The binder covers a mostly helical surface near the N-terminus of UPF0102 protein SAMN05421659_11636, from Bacillota, along with a few neighboring loop and strand residues. It is an 88-residue minibinder that meets this surface with its first two helices. All structures and outcomes here come from computer prediction, and real binding may differ.

Target sequence: MALNKRVIGAIWEQAAINYLKNIGYEILETNYRCRIGEIDIIAKDEEYFVFIEVKYRKTSFMGDPFDAINSKKQNTIRKTASYYLLCHNLGENTPCRFDAVGILGITITLIKDAF

Starting binder: NEERRKMLEKLPDKIVKVGEEAGGDDEDVKELMQLFISLLHNQPKLSDKDFKKEYKRIESKIKKLKKRFKKEKKERKKKEKKKKKKKQ

In silico complex, binder last:
Amino acid sequence: MALNKRVIGAIWEQAAINYLKNIGYEILETNYRCRIGEIDIIAKDEEYFVFIEVKYRKTSFMGDPFDAINSKKQNTIRKTASYYLLCHNLGENTPCRFDAVGILGITITLIKDAF
Amino acid sequence: NEERRKMLEKLPDKIVKVGEEAGGDDEDVKELMQLFISLLHNQPKLSDKDFKKEYKRIESKIKKLKKRFKKEKKERKKKEKKKKKKKQ
Repeated sequence: MALNKRVIGAIWEQAAINYLKNIGYEILETNYRCRIGEIDIIAKDEEYFVFIEVKYRKTSFMGDPFDAINSKKQNTIRKTASYYLLCHNLGENTPCRFDAVGILGITITLIKDAF
Repeated sequence: NEERRKMLEKLPDKIVKVGEEAGGDDEDVKELMQLFISLLHNQPKLSDKDFKKEYKRIESKIKKLKKRFKKEKKERKKKEKKKKKKKQ
């Protein structure tokens, strides 16, 4: 079971990237990591810097992929995003957004402004 | 296209099994993933004939990679045994 997560994660992360490109997002970084935390995908959607979490569930029995990200993880992602913006000399007025890509089986769904 | 959806749902597990045998990043596994993702997105534009052709292409590549990685796994085990003998 643990051995499958690396490969299955790679498949669906790339599927999310391809999906986002096809709807007009510009992919800036993948698997951004710093001392504060991690962000799966960082992209640009028009004027917005978008920080994206990818969640996968093989079947609906395993839960809804859009089940709420707990507040601690949300805060970590927000802090990580702030650090990214600071490192790129982007100010407090920079439009940004937090999206979620949920994958159930082979179905990909995007929620803009998910958290 | 319920039939196509059911066929496509079978591929991720097969790709995962092949990827596990790779033991790391492998360009052919990456290409296989891209072929699957491309088919997943493009299948509404394909005739049934072209869909089945691309699906068979993916299955053939899975089979070829399974054989390749099984052979490579055997060679790694032989090298590991040789290294252990030298350190004894």

At the outset, binder helix 1 runs past the target's N4, V7, I8, I11, W12 and I106, and its D13 forms a salt bridge with target K58. Helix 2 covers the target from A10 to N18 and also reaches I106. Each step makes one or more swaps in the binder and is compared with the baseline, the best design so far.

The first step combines R5F, F36S and L40Q, and the calculation strongly disfavors it. No reliable bound structure emerges. In the baseline, F36 rests on target I11 and W12, and L40 on W12 and I106. Polar replacements probably cover this greasy patch poorly, though the swap at R5, which only grazes I106, may contribute.

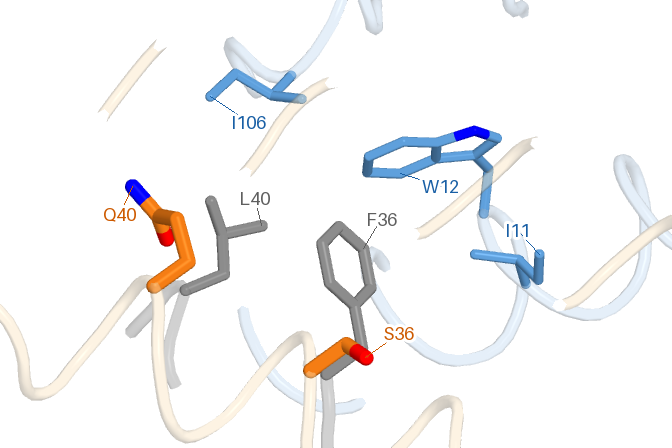
Binder swaps L40Q and F36S, overlaid on the earlier pose near target I11, W12 and I106, with old side chains gray, new ones orange and target residues blue. The close-ups each come from a single predicted structure, whose polar contacts are dashed; the text follows the consensus of the predictions, so the two can differ.

G24S with F36W ranks lower. G24, in the loop after helix 1, hardly reaches target R6, while F36 lies in the middle of the interface. Tryptophan may be too bulky beside target I11 and W12, but the pose is too uncertain to tell.

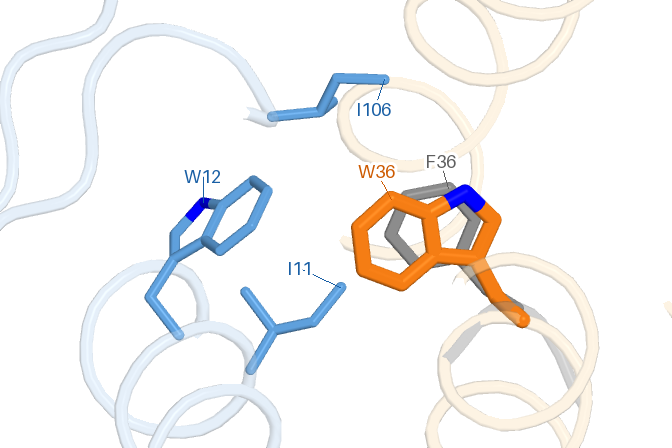
F36W beside target I11, W12 and I106.

Together, R5S, I15Y and H41S are expected to give a much weaker binder, and its placement is unresolved. Tyrosine could crowd target I11, which I15 touches, and serine is probably too short to keep the hydrogen bond from H41 to target N18.

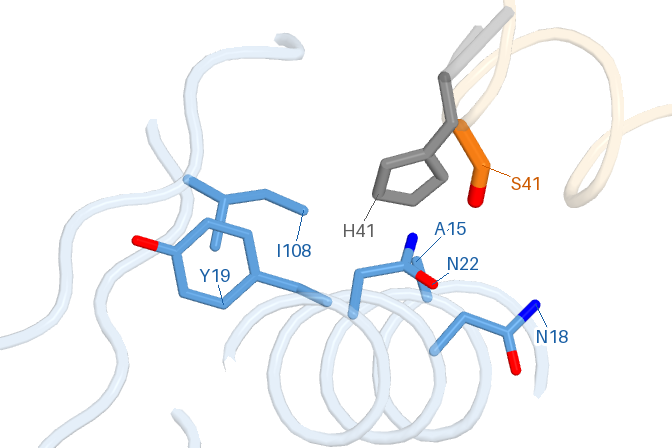
H41S with target A15, N18, Y19 and N22.

R5D, E20D and G24L are predicted to stabilize the complex greatly. D5 now sits against target I106. D20 keeps the hydrogen bond to the backbone of target N4 and leans on L3. L24 spreads over target R6, V7 and A10, where glycine had no side chain to offer, although binder P12 slips off W12. The added nonpolar cover is a plausible cause, but the swaps share the credit. All three enter the baseline.

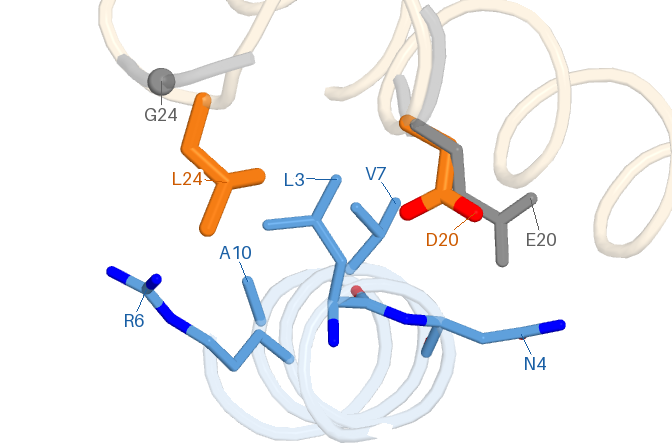
E20D and G24L against target L3, N4, R6, V7 and A10.

M33H alone ranks far lower. Methionine on helix 2 covers target A10 and I11, whereas histidine reaches only I11, and the return of binder P12 to W12 does not compensate. A flexible, nonpolar chain seems to suit this spot better than a polar ring.

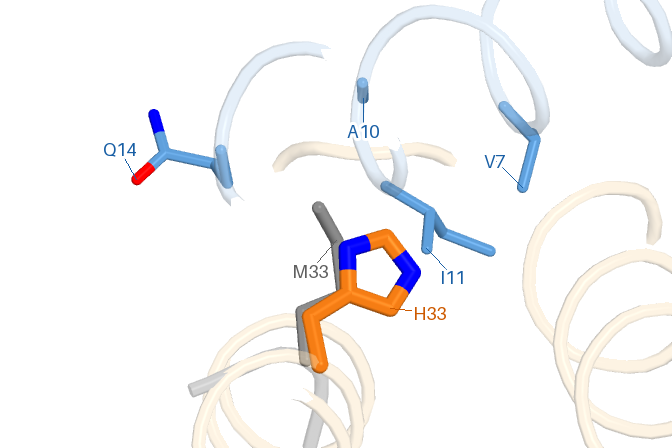
M33H near target V7, A10, I11 and Q14.

The next step, E9F, V16I and L24Q, is heavily disfavored and yields no dependable pose. E9 had lain against target I106, and V16 among V7, I8 and their neighbors. Isoleucine may overfill the latter site, while glutamine makes the new cover over V7 and A10 polar.

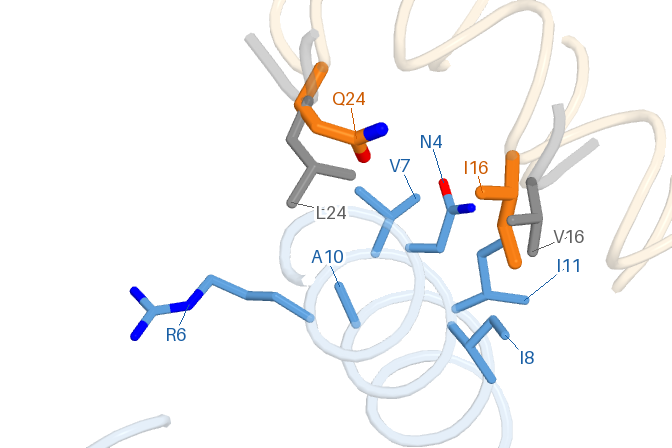
V16I and L24Q with target N4, R6, V7, I8, A10 and I11.

With G19A, Q34D and S60K, the design is expected to be a weaker binder. G19 and Q34 had only brushed target V7 and Q14, and none of the new residues holds a steady contact. Binder P12 regains W12, but L24 loses R6, V7 and A10, suggesting that a swap can disturb packing elsewhere.

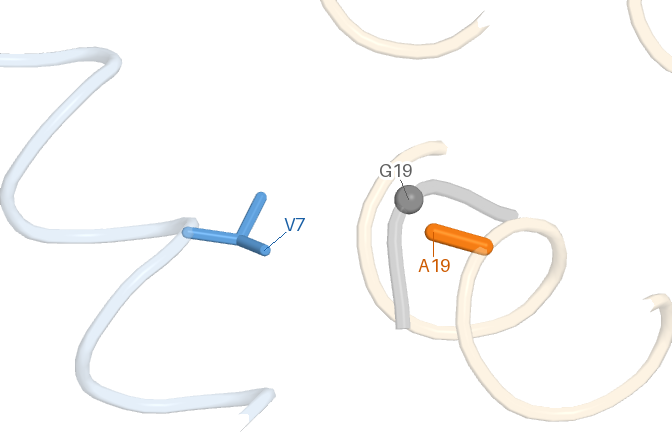
G19A beside target V7.

I15M, D20A and L24W are predicted to destabilize the complex severely, leaving its geometry in doubt. Alanine cannot make a side-chain hydrogen bond to target N4, and methionine and tryptophan reshape the surfaces facing I11 and V7. Any of these could be responsible.

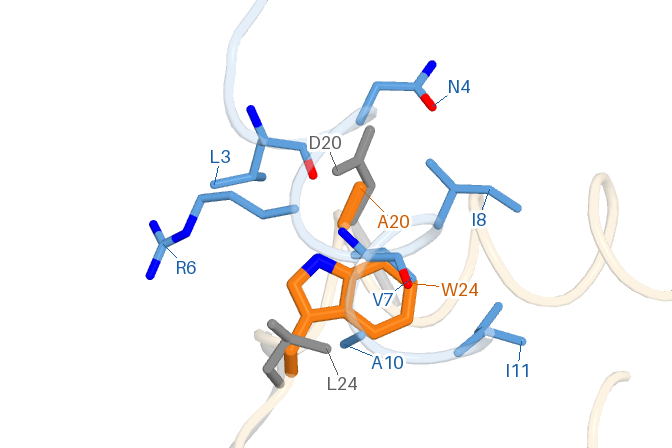
L24W and D20A, overlaid on the earlier pose near target L3, N4, R6, V7 and A10.

Pairing L24F with F36Y ranks much lower, again without a trustworthy pose. Phenylalanine may fit target V7 and A10 less well than leucine, and tyrosine brings a hydroxyl toward I11 and W12, where it might lack a partner.

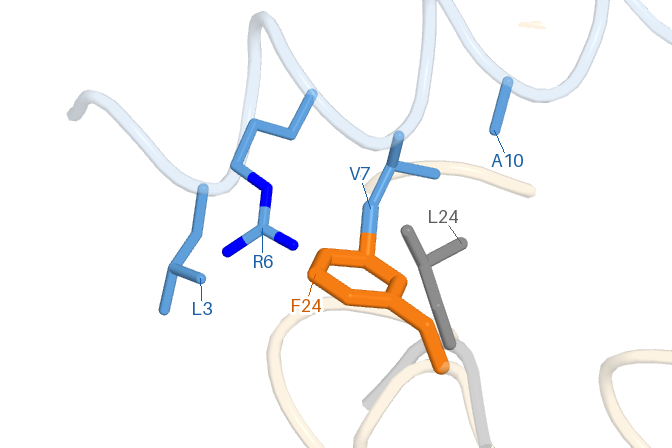
L24F with target L3, R6, V7 and A10.

The single swap D13Y is disfavored. Tyrosine touches target I8 and K58 and hydrogen bonds to Y56, and binder P12 picks up I11. However, the salt bridge to K58 disappears, and L24 leaves R6 and A10. The new contacts apparently fail to repay those losses.

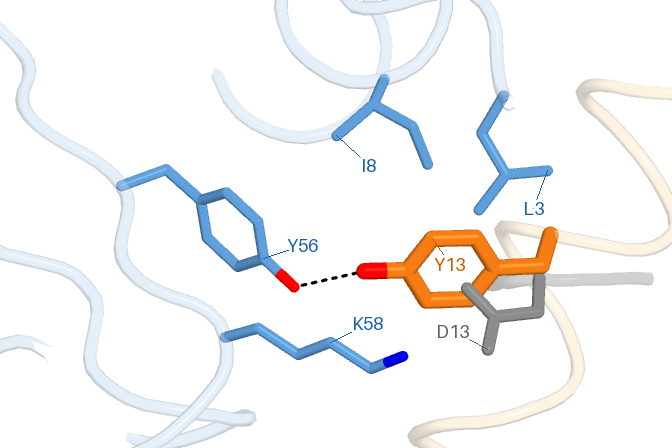
D13Y among target L3, I8, Y56 and K58.

L24V with I37L ranks about level, so the baseline stays. Valine retains target V7 and A10 but not R6, and leucine retains Q14 and A15 but not N18. Binder D20 also lets go of L3, and H41 of N22, its hydrogen-bond partner in this baseline. These contacts may be dispensable while the aliphatic packing survives.

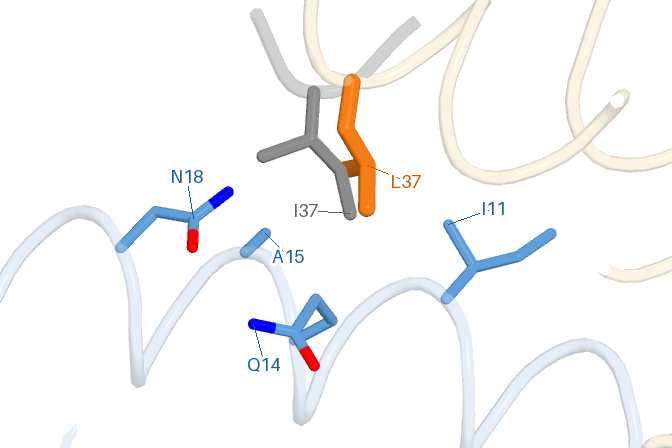
I37L facing target I11, Q14, A15 and N18.

The calculation strongly disfavors D5F, I37Y and L40E, and cannot place the variant with confidence. Glutamate would put a charge against target W12 and I106, which is usually costly. Tyrosine may also be too large over A15, and phenylalanine alters the contact with I106.

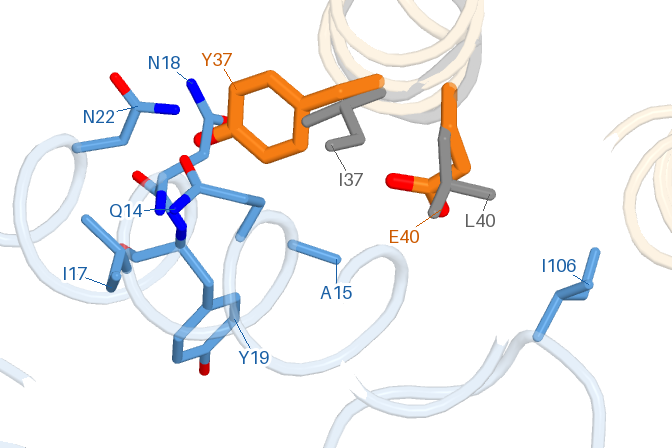
I37Y and L40E, overlaid on the earlier pose near target Q14, A15, N18 and I106.

L8Y by itself is expected to make a far weaker binder. Leucine on helix 1 meets target I106, and with tyrosine no clear pose remains. The larger ring may not fit there, or may upset the binder's own helix packing.

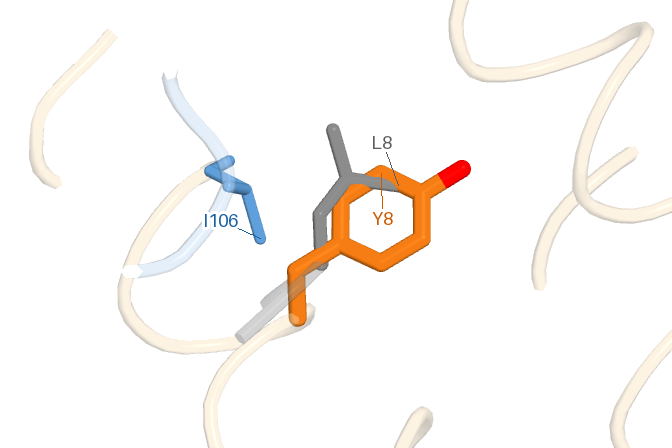
L8Y, overlaid on the earlier pose beside target I106.

I15L, G19R and F36K rank far below the baseline and give no convincing complex. Lysine trades the ring on target I11 and W12 for a charge, arginine adds bulk near V7, and leucine changes the shape presented to I11. Their effects cannot be separated.

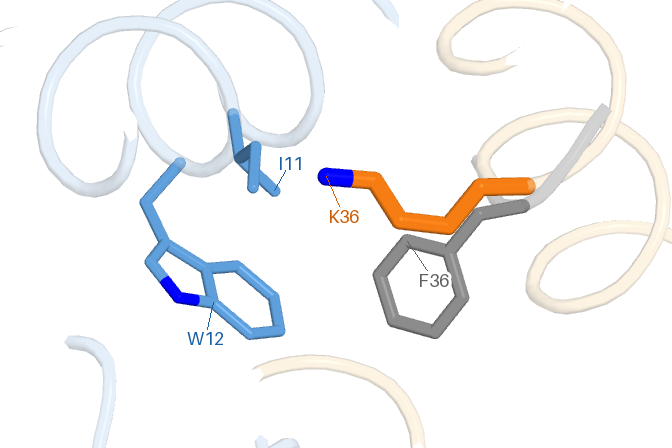
F36K, overlaid on the earlier pose with target I11 and W12.

D5S, P12G and L24T are predicted to destabilize the complex sharply, and the pose is again uncertain. Glycine may loosen helix 1 where it skims target I8, I11 and W12. Serine changes the contact with I106, and threonine, though shaped like the valine tolerated earlier, brings a hydroxyl to V7 and A10.

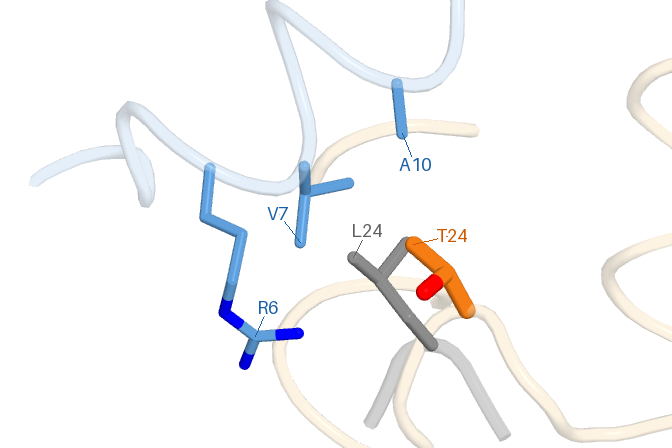
L24T near target R6, V7 and A10.

H41L is favored by the calculation. Histidine had touched and hydrogen bonded to target N22, whereas leucine settles against N18 and Y19, and binder Q34 gains a hydrogen bond to N18. Nonpolar packing by the tyrosine ring seems worth more than a polar link at the edge of the site. L41 joins the baseline.

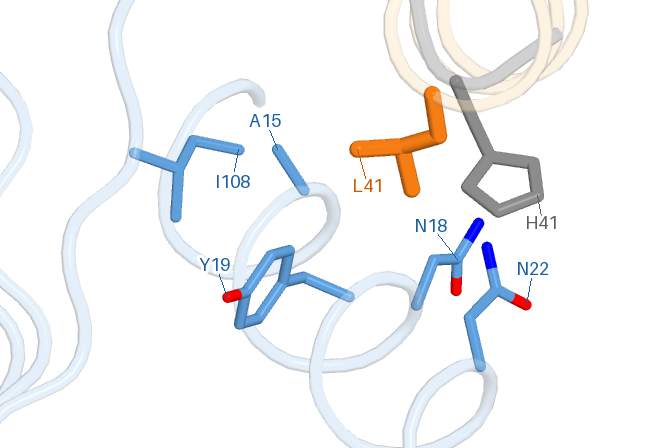
H41L with target A15, N18, Y19, N22 and I108.

D20E with F36W ranks far lower. Glutamate adds contact with target L3 and a hydrogen bond to the N4 backbone, and tryptophan still meets I11 and W12. Elsewhere, binder L24 loses R6 and M33 loses A10. These modest shifts do not explain so large a drop, though both variants carrying F36W have now fallen behind.

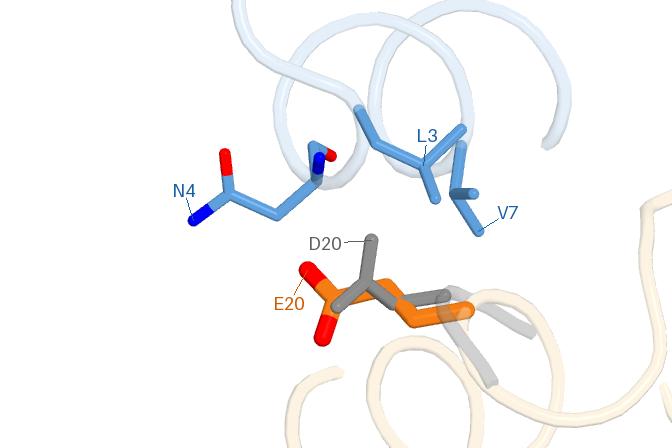
D20E beside target L3, N4 and V7.

I15V and V29T are expected to give a stronger binder, and both are carried forward. Valine still touches target I11, while position 29 has no steady target contact before or after. Binder P12 regains W12 and V16 gains I11, although L24 gives up R6 and M33 gives up A10. The smaller valine may let helix 1 sit closer, but T29 could also help through the binder's fold.

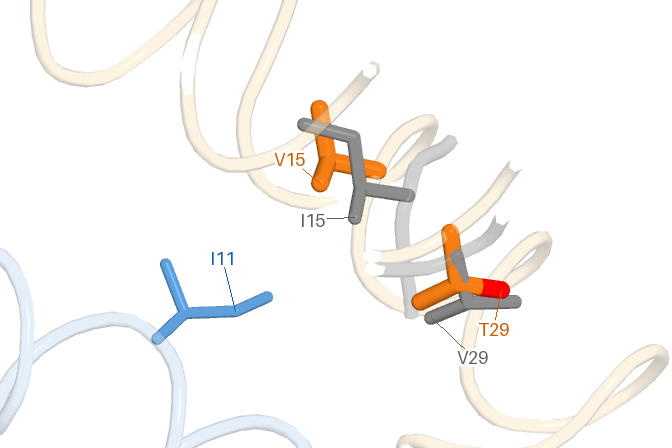
I15V and V29T, shown with target I11.

V16L is predicted to destabilize the complex substantially. Leucine meets the same target residues as valine, namely L3, V7, I8 and I11, so the contacts alone offer no explanation. The extra carbon may strain an already snug fit.

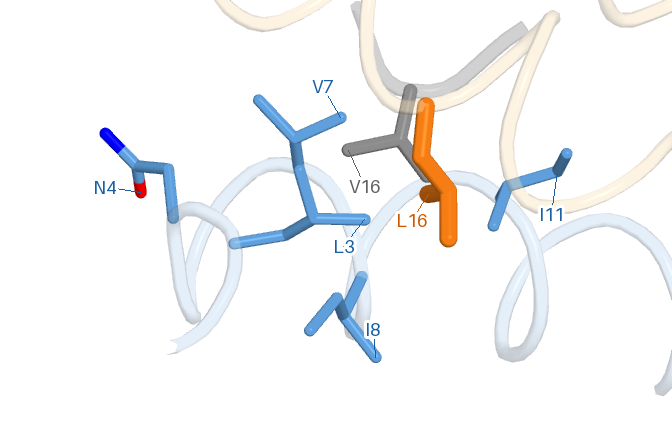
V16L among target L3, N4, V7, I8 and I11.

The best design overall carries R5D, I15V, E20D, G24L, V29T and H41L. It ranks far above the starting binder, and its interface is predicted with confidence.

Final binder: NEERDKMLEKLPDKVVKVGDEAGLDDEDTKELMQLFISLLLNQPKLSDKDFKKEYKRIESKIKKLKKRFKKEKKERKKKEKKKKKKKQ

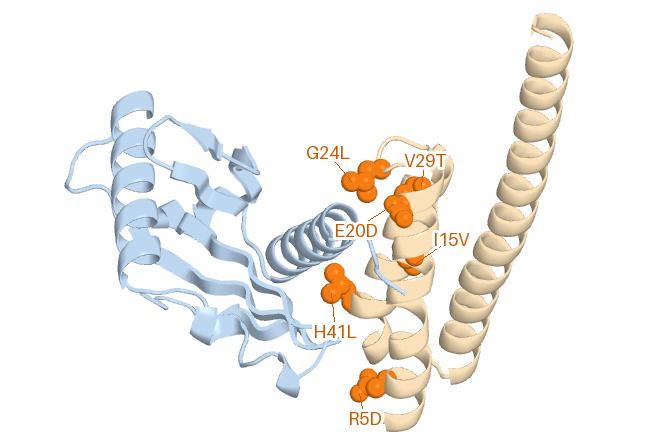
The whole final complex, with the target pale blue, the binder pale orange and side chains that differ from the start as orange spheres.

For this target, the predictions favor closely fitted nonpolar side chains along its N-terminal helix. On the binder, that means valines at 15 and 16 against target I11 and the L3, V7 and I8 cluster, methionine at 33 on I11, and phenylalanine at 36 on I11 and W12. Leucines at 8 and 40 cover target I106, and leucine at 41 meets N18 and Y19. There appears to be some latitude for leucine or valine at 24, over target V7 and A10, and isoleucine or leucine at 37, over Q14 and A15. Around this core, the preferred design keeps binder D13 paired with target K58, D20 hydrogen bonded to N4, and D5 and E9 beside I106.

The clearest swaps to avoid, each disfavored on its own, are L8Y, D13Y, V16L and M33H. Polar or charged residues at binder positions 24, 36 and 40, and larger rings at 24 and 36, also fare poorly in the predictions, though only ever alongside other swaps.